Side-chain replacements in a nanobody against a fatty-acid binding protein

The target was a tetrapod protein containing a cytosolic fatty-acid binding domain. The site comprised a helical stretch and the loops beside it, and the binder was a 118-residue nanobody (VHH).

Target sequence: MDCFLGTWGLEHSENFDAYMEAVGVGFITRKAAGSLKPDVLISVDGDVYKVRTESTFKNSEFVFKLGEEFDETTADGRKTKTTVTLENGVLIQFQKWDGKESTVTREIKDGKMMTICTMGDVTCERTYIKKK

Starting binder sequence: EVQLVESGGGLVQPGRSLTLSCAASGFTFIDYSFGWYRQAPGKQRELVAAIMSQVTSYADSVKGRFTISRDNAKNSIYLQMNSLRPEDTALYYCAADPPAVVNSPRYWGQGTQVTVSS

A model of the two together, with the target as the first chain:
Amino acid sequence: MDCFLGTWGLEHSENFDAYMEAVGVGFITRKAAGSLKPDVLISVDGDVYKVRTESTFKNSEFVFKLGEEFDETTADGRKTKTTVTLENGVLIQFQKWDGKESTVTREIKDGKMMTICTMGDVTCERTYIKKK
Amino acid sequence: EVQLVESGGGLVQPGRSLTLSCAASGFTFIDYSFGWYRQAPGKQRELVAAIMSQVTSYADSVKGRFTISRDNAKNSIYLQMNSLRPEDTALYYCAADPPAVVNSPRYWGQGTQVTVSS
């Protein structure tokens, strides 16, 4: 977990519009959201982790203990049952809502945070670089 | 019932400004994203401005000239159109997306005509 801690800025994004469409985000919203370049802030206090996303759209955050399911309201407004685990250096966020599911994985590669968003057969990749 | 009502259209000279308004009713306004579309004669309807909470997006043809805004207290959306050109002549529609709409907007206004001519 220590390698994920800090402030990360979006460097590159592939297929995010398709992922947003797959999770049910409307066309007008996707056109507005497509230009965002959020920062992701990951911190810990004891065994409680926080992932905070800051953008011109809004700031959102979720707080969790590894392996413990919690209620999440996503930035796009889904209310999910979410569990975050750490497996072989990969931070795995599993979200369930309305009989659907999505996975967001985070992994540090070459000093960058590689984020993979998956919904069904749709895969989005977003690359973050460390900021101070 | 859900309603979007546009107003503020008219005939204006090139280089002038015009403000369009869209009054929304029959739904929880704050949860929606809104857009202004336009349709010129013989052309497809196009999204020219979008707003999601405080985030905005514009078509390249209007960027720097048009500003979309919203007033949550008045359930209203606005389009400030500056430096108008003859090619901005079109029927302008207010449109609304609920959070879980995949393709086109679910709700449309009837439109307000903007004509830019000498």

All structures and outcomes came from comparing computed predictions, and nothing was measured. Residues were numbered sequentially along each chain, without an antibody scheme. Each trial was made on the baseline, meaning the best design up to that point.

Trial 1. Following D97F, the binder was predicted to bind the target far more weakly. Asp97 in CDR3 had rested against target Gly26 and Ile28 and hydrogen-bonded to the backbone of Phe27 and Ile28, at the start of a helix. The variant could not be placed reliably. Exposed amides in a helix's first turn suit a carboxylate, and a phenyl ring probably left them without a partner.

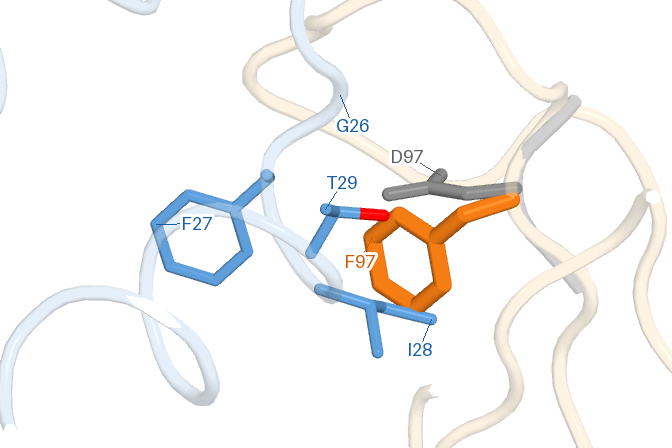
D97F laid onto the earlier design's pose, with the old side chain gray, the new one orange, and target Gly26, Phe27, Ile28 and Thr29 blue. Dashes in these pictures mark polar contacts in a single prediction; the text follows the consensus of the predictions, so the two can differ.

Trial 2. The V101W variant, modelled with the target, seemed no different as a binder. Val101 in CDR3 had only grazed target Gly24 and Val25, whereas tryptophan lay against Gly77. The larger ring found a different loop to touch, apparently without net benefit.

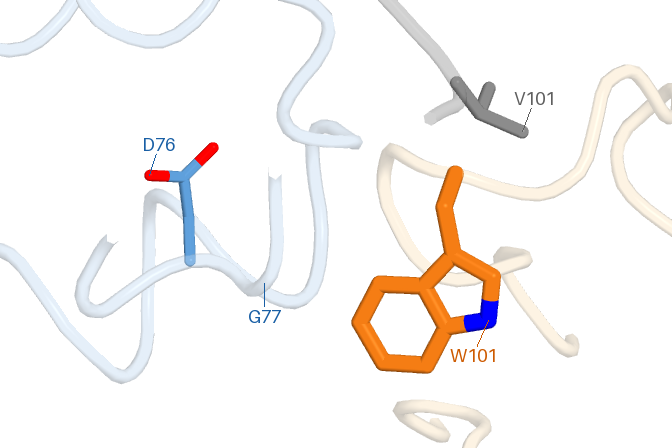
V101W near target Asp76 and Gly77, with the old binder laid onto the new pose.

Trial 3. Against the target, A50Q was predicted to perform far worse than the baseline. Ala50 in CDR2 had made glancing contact with Ile28 and Ala32 on the target helix, and glutamine gave no dependable binding geometry. A long polar side chain probably did not fit this confined, nonpolar space.

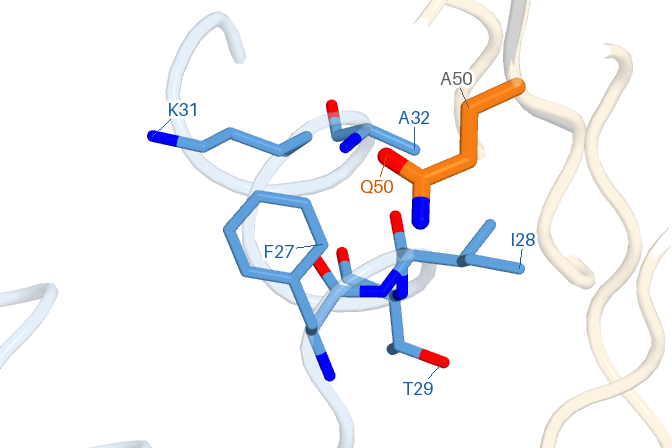
A50Q laid onto the earlier design's pose, beside target Ile28, Lys31 and Ala32.

Trial 4. The binder bearing F34V performed like the baseline in the predictions. Both residues at this CDR1 position only brushed target Ile28, suggesting that the ring contributed little to the interface. Binder Asp97 gained a hydrogen bond to the backbone of target Thr29, with no evident advantage.

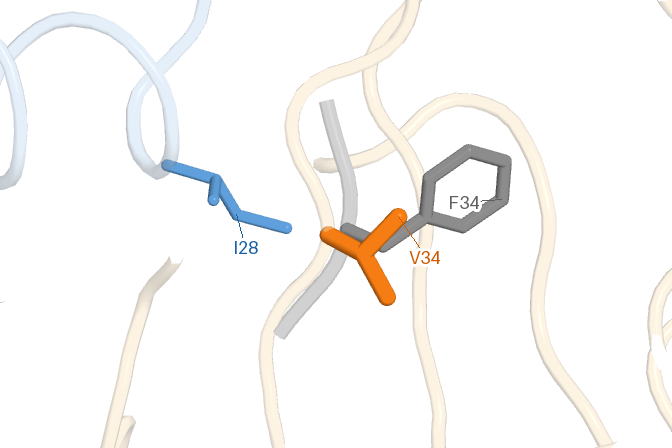
F34V beside target Ile28.

Trial 5. Following S33L, the complex showed severely impaired predicted binding. Ser33 in CDR1 had nestled against target Ile28 and Thr29 and hydrogen-bonded to Thr29. With leucine, the binder's placement became uncertain. The lost hydroxyl, the added bulk or both could have been responsible.

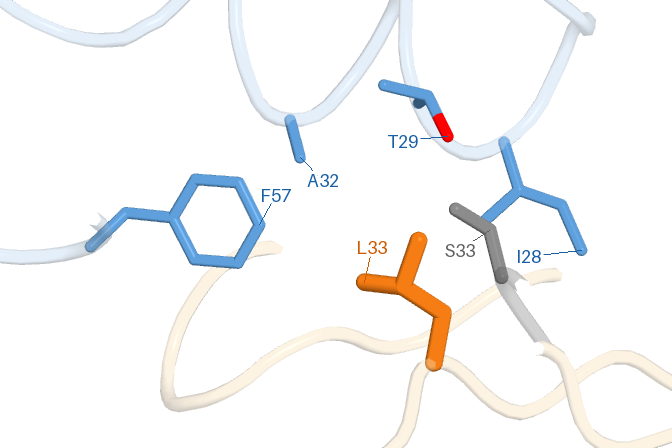
S33L among target Ile28, Thr29, Ala32 and Phe57.

Trial 6. For F34M, the computed binding verdict was neutral, and the starting design remained the baseline. Methionine stayed at the fringe of target Ile28, as phenylalanine and valine had. Aromatic, branched and flexible hydrophobic side chains all seemed acceptable where so little reached the target.

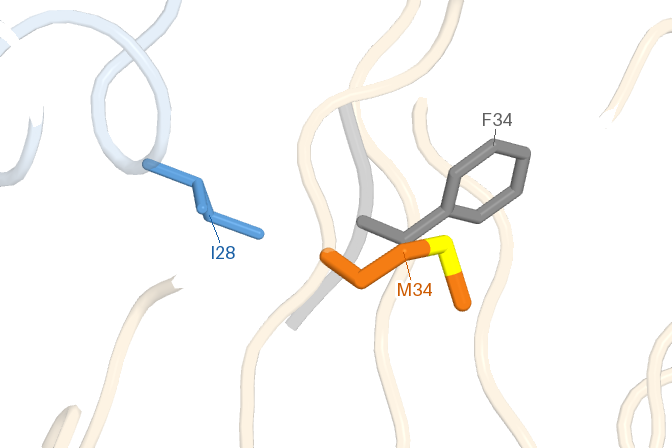
F34M beside target Ile28.

Trial 7. Following P99Y, the binder was predicted to bind far more strongly. Pro99 in CDR3 had made no consistent target contact, whereas tyrosine lay against target Phe57. Binder Met52 also reached target Leu36, and binder Val101 formed a main-chain hydrogen bond with the backbone of target Asp76. Aromatic packing plausibly drove the gain, although removing proline may also have let the loop settle differently. P99Y was carried forward.

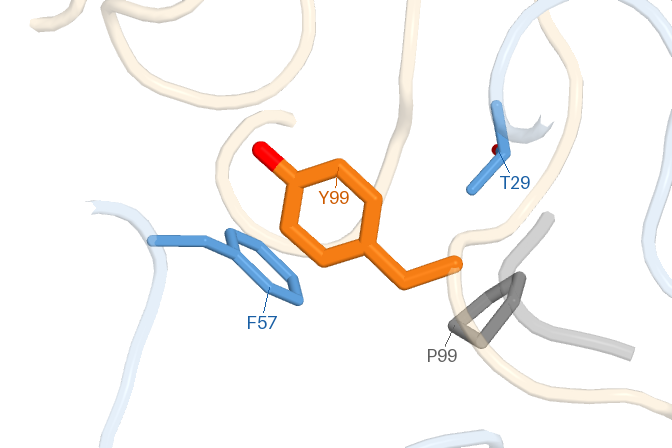
P99Y near target Thr29 and Phe57, with the old binder laid onto the new pose.

Trial 8. The S33D variant, modelled with the target, seemed a far weaker binder than the new baseline. No reliable complex emerged to replace the fit of serine against target Ile28 and Thr29. Polarity alone appeared insufficient: aspartate is larger, costly to bury and unable to donate a hydrogen bond as a hydroxyl does.

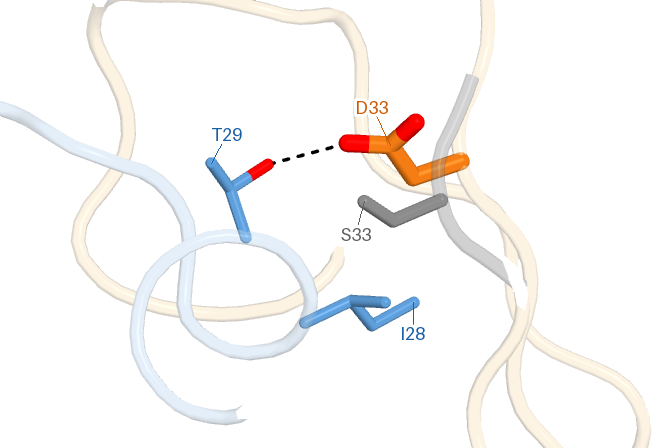
S33D beside target Ile28 and Thr29.

Trial 9. Against the target, M52I was predicted to perform worse than the baseline. Met52 in CDR2 had spanned target Ala32, Ala33, Leu36 and Phe57, while isoleucine retained only Ala32 and Phe57. Binder Ser33 gained a hydrogen bond to the backbone of target Thr29 but lost its packing with Ile28. The shorter, branched side chain probably covered this hydrophobic patch less well than flexible methionine.

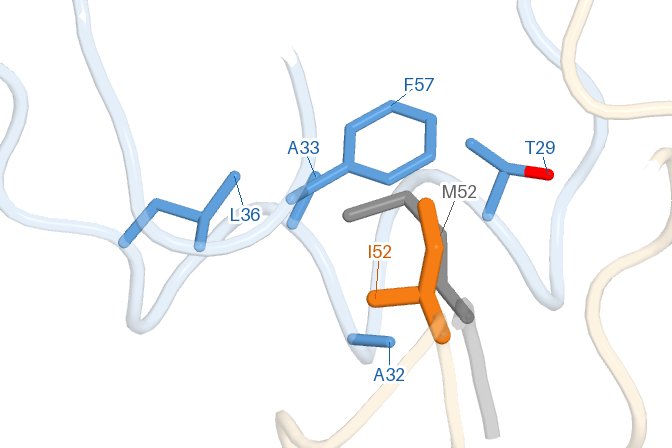
M52I among target Ala32, Ala33, Leu36 and Phe57.

Trial 10. The binder bearing A50V matched the baseline in predicted binding and was not kept. Valine made fuller contact than alanine, meeting target Ile28, Lys31 and Ala32, while binder Tyr37 and Val55 gained target Phe27 and Ala32, respectively. However, binder Ser57 lost its hydrogen bond to the backbone of target Lys31, and binder Arg106 lost its packing with target Ile28. The gains and losses may have cancelled.

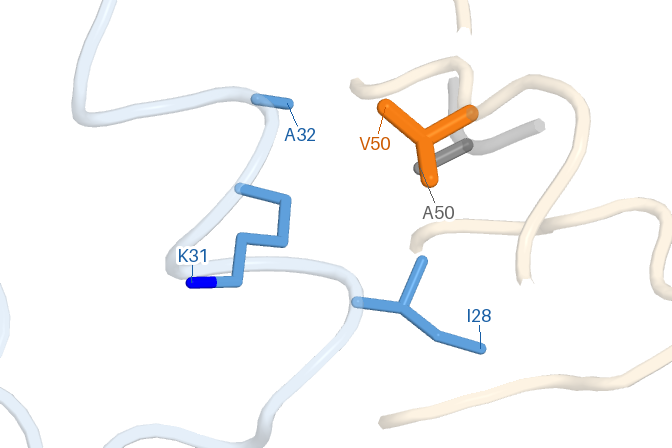
A50V beside target Ile28, Lys31 and Ala32.

Trial 11. Following M52Y, the modelled complex showed greatly impaired binding. Tyrosine kept target Ala33 and Phe57 and added Thr29, but gave up Ala32 and Leu36. Binder Val101 also lost its contacts with target Val25 and Asp76, including the backbone hydrogen bond. The rigid ring seemed to fit the patch poorly and to disturb the seating of CDR3.

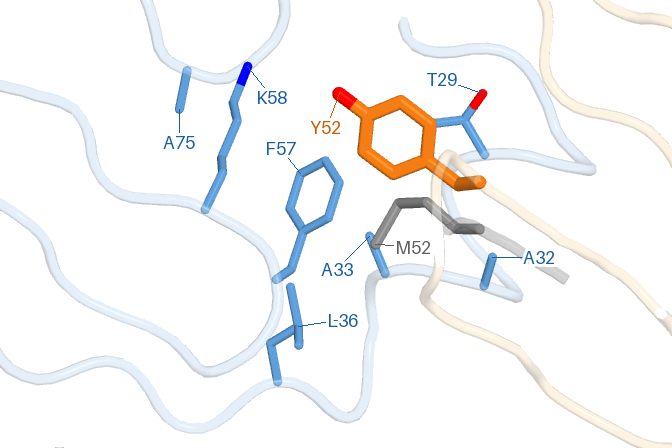
M52Y among target Thr29, Ala32, Ala33, Leu36 and Phe57.

Trial 12. For D97I, the predicted binding verdict was strongly unfavorable. The isoleucine side chain could not reproduce the hydrogen bonds from aspartate to the backbone of target Phe27 and Ile28, and no trustworthy arrangement was found. Together with D97F, this pointed to the missing carboxylate more than to aromatic bulk.

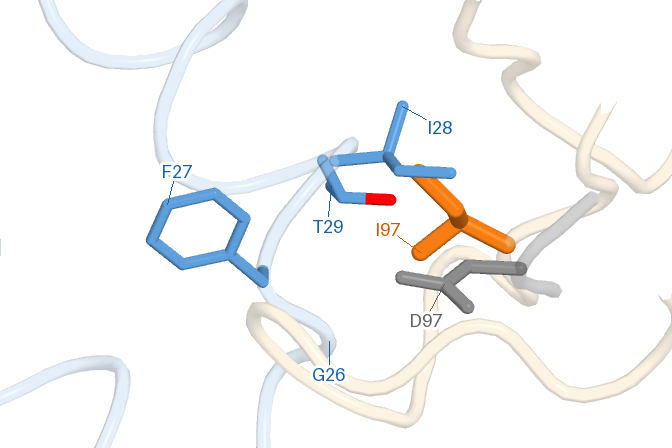
D97I laid onto the earlier design's pose, beside target Gly26, Phe27, Ile28 and Thr29.

Trial 13. Following S57V, the binder was expected to bind far more weakly. Ser57 in CDR2 had hydrogen-bonded to the backbone of target Lys31, and valine instead leaned on Ala32. Binder Met52 lost target Leu36, and binder Arg106 shifted from target Ile28 to Phe27. New contacts from binder Tyr37 to target Phe27 and binder Asp97 to the target Thr29 backbone did not compensate. The hydroxyl probably mattered, but A50V had lost the same bond without net cost, so valine's branching may have contributed.

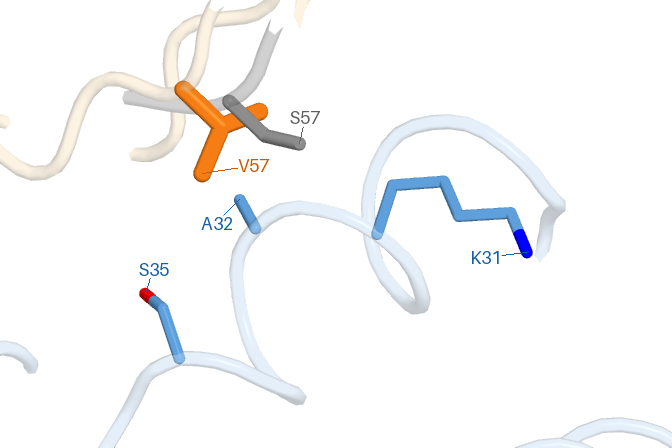
S57V beside target Lys31, Ala32 and Ser35.

Trial 14. The A100V variant, modelled with the target, seemed about equal to the baseline and was set aside. Ala100 in CDR3 had skimmed target Asp76 and Gly77, and valine sat more firmly against both. Extra nonpolar surface apparently earned little against this polar turn.

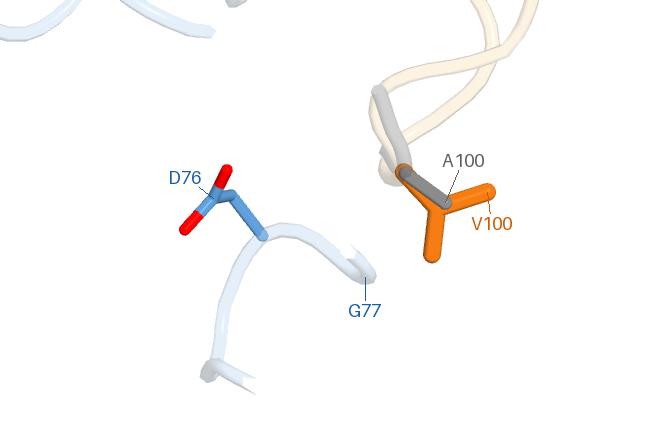
A100V beside target Asp76 and Gly77.

Trial 15. Against the target, R106I was predicted to perform better than the baseline. Arg106 in CDR3 had lain against target Ile28, while isoleucine only lightly touched Phe27 and Ile28, so its own contacts did not explain the result. Elsewhere, binder Tyr37 gained target Phe27 and binder Asp97 gained hydrogen bonds to the backbone and side chain of target Thr29, although binder Met52 lost target Ala32. The benefit may have come indirectly, through better seating of the helix tip. R106I was kept, making P99Y+R106I the baseline.

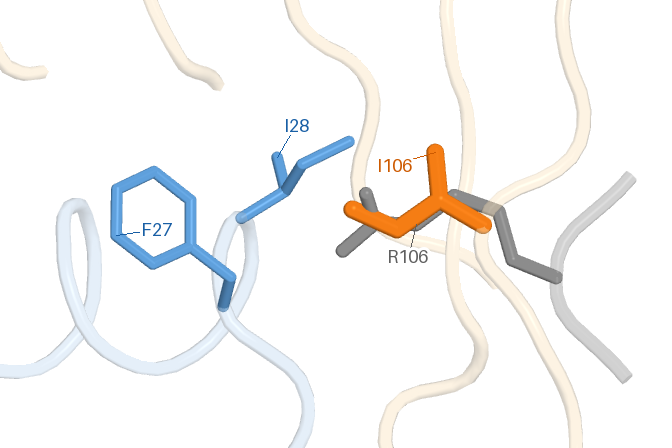
R106I beside target Phe27 and Ile28.

Trial 16. The binder bearing S33W fell far below the baseline in predicted binding. Serine's snug, hydrogen-bonded fit at target Ile28 and Thr29 gave way to a complex that could not be modelled with confidence. With leucine, aspartate and tryptophan all strongly disfavored, the position seemed to have room only for a small side chain.

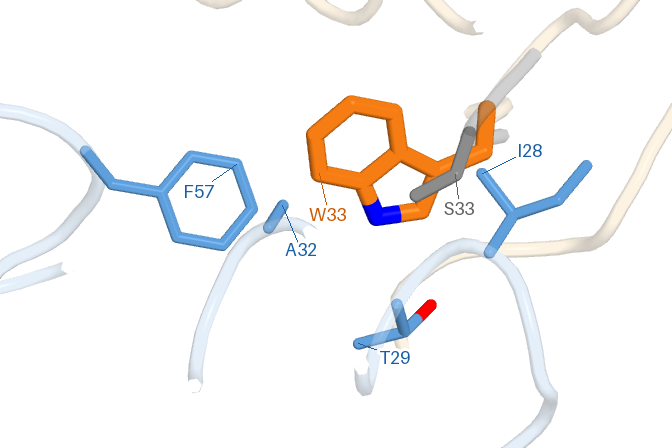
S33W among target Ile28, Thr29, Ala32 and Phe57.

Trial 17. Following D97E, the complex showed improved predicted binding. Glutamate preserved the packing against target Gly26 and Ile28, the hydrogen bonds to the backbone of Phe27, Ile28 and Thr29, and the bond to the Thr29 side chain. Binder Val102 newly met target Gly24, Asp76 and Arg78, while binder Tyr37, Met52 and Val55 lost target Phe27, Leu36 and Thr56, respectively. The extra methylene may have let CDR3 shift toward these new partners while the carboxylate kept capping the helix. D97E joined the baseline.

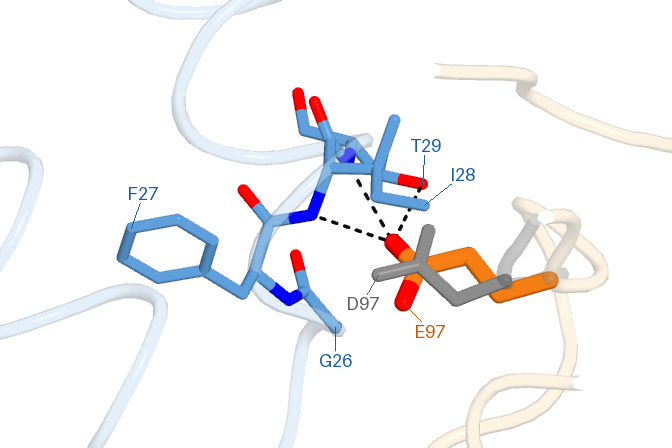
D97E beside target Gly26, Phe27, Ile28 and Thr29.

Trial 18. For A100F, the computed binding verdict was unfavorable, and the replacement was dropped. Binder Ala100 had been in marginal contact with target Ala75, Asp76 and Gly77, whereas phenylalanine rested against Lys58. The ring may have been too large for the space that had accepted valine, though the contacts did not establish a cause.

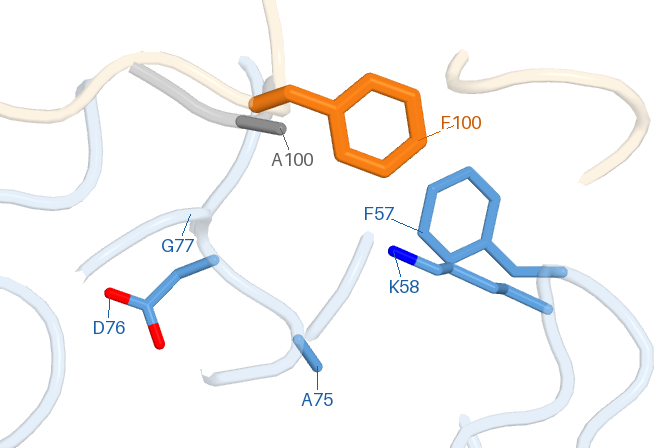
A100F among target Phe57, Lys58, Ala75, Asp76 and Gly77.

The best design overall was D97E+P99Y+R106I, with every retained replacement in CDR3. Its interface was modelled with confidence, and it was predicted to bind far better than the starting design.

Final binder sequence: EVQLVESGGGLVQPGRSLTLSCAASGFTFIDYSFGWYRQAPGKQRELVAAIMSQVTSYADSVKGRFTISRDNAKNSIYLQMNSLRPEDTALYYCAAEPYAVVNSPIYWGQGTQVTVSS

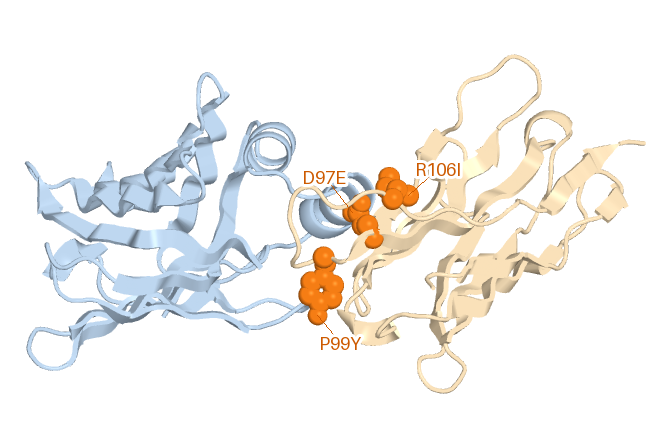
The whole final complex, with the target pale blue, the binder pale orange and the side chains changed by D97E+P99Y+R106I as orange spheres.

Overall, the predictions favored a binder that met the start of the target helix, Phe27 to Thr29, with closely fitted polar groups. This meant a carboxylate at binder position 97, with glutamate ahead of aspartate, and a small serine at position 33. Further along the helix, they favored serine at binder position 57, bonded to the backbone of target Lys31. Binder framework residues Tyr37 and Leu47 also lay against this helix but were not varied.

Around target Phe57, the predictions favored an aromatic tyrosine at binder position 99 and a flexible methionine at 52. At binder position 106, isoleucine was preferred to arginine despite making less direct contact. Valine or methionine at binder position 34, valine at 50 or 100, and tryptophan at 101 were tolerated without benefit. The binder changes to avoid, on these predictions, were hydrophobic residues at 97, larger residues at 33, valine at 57, glutamine at 50, branched or aromatic residues at 52, and a bulky ring at 100.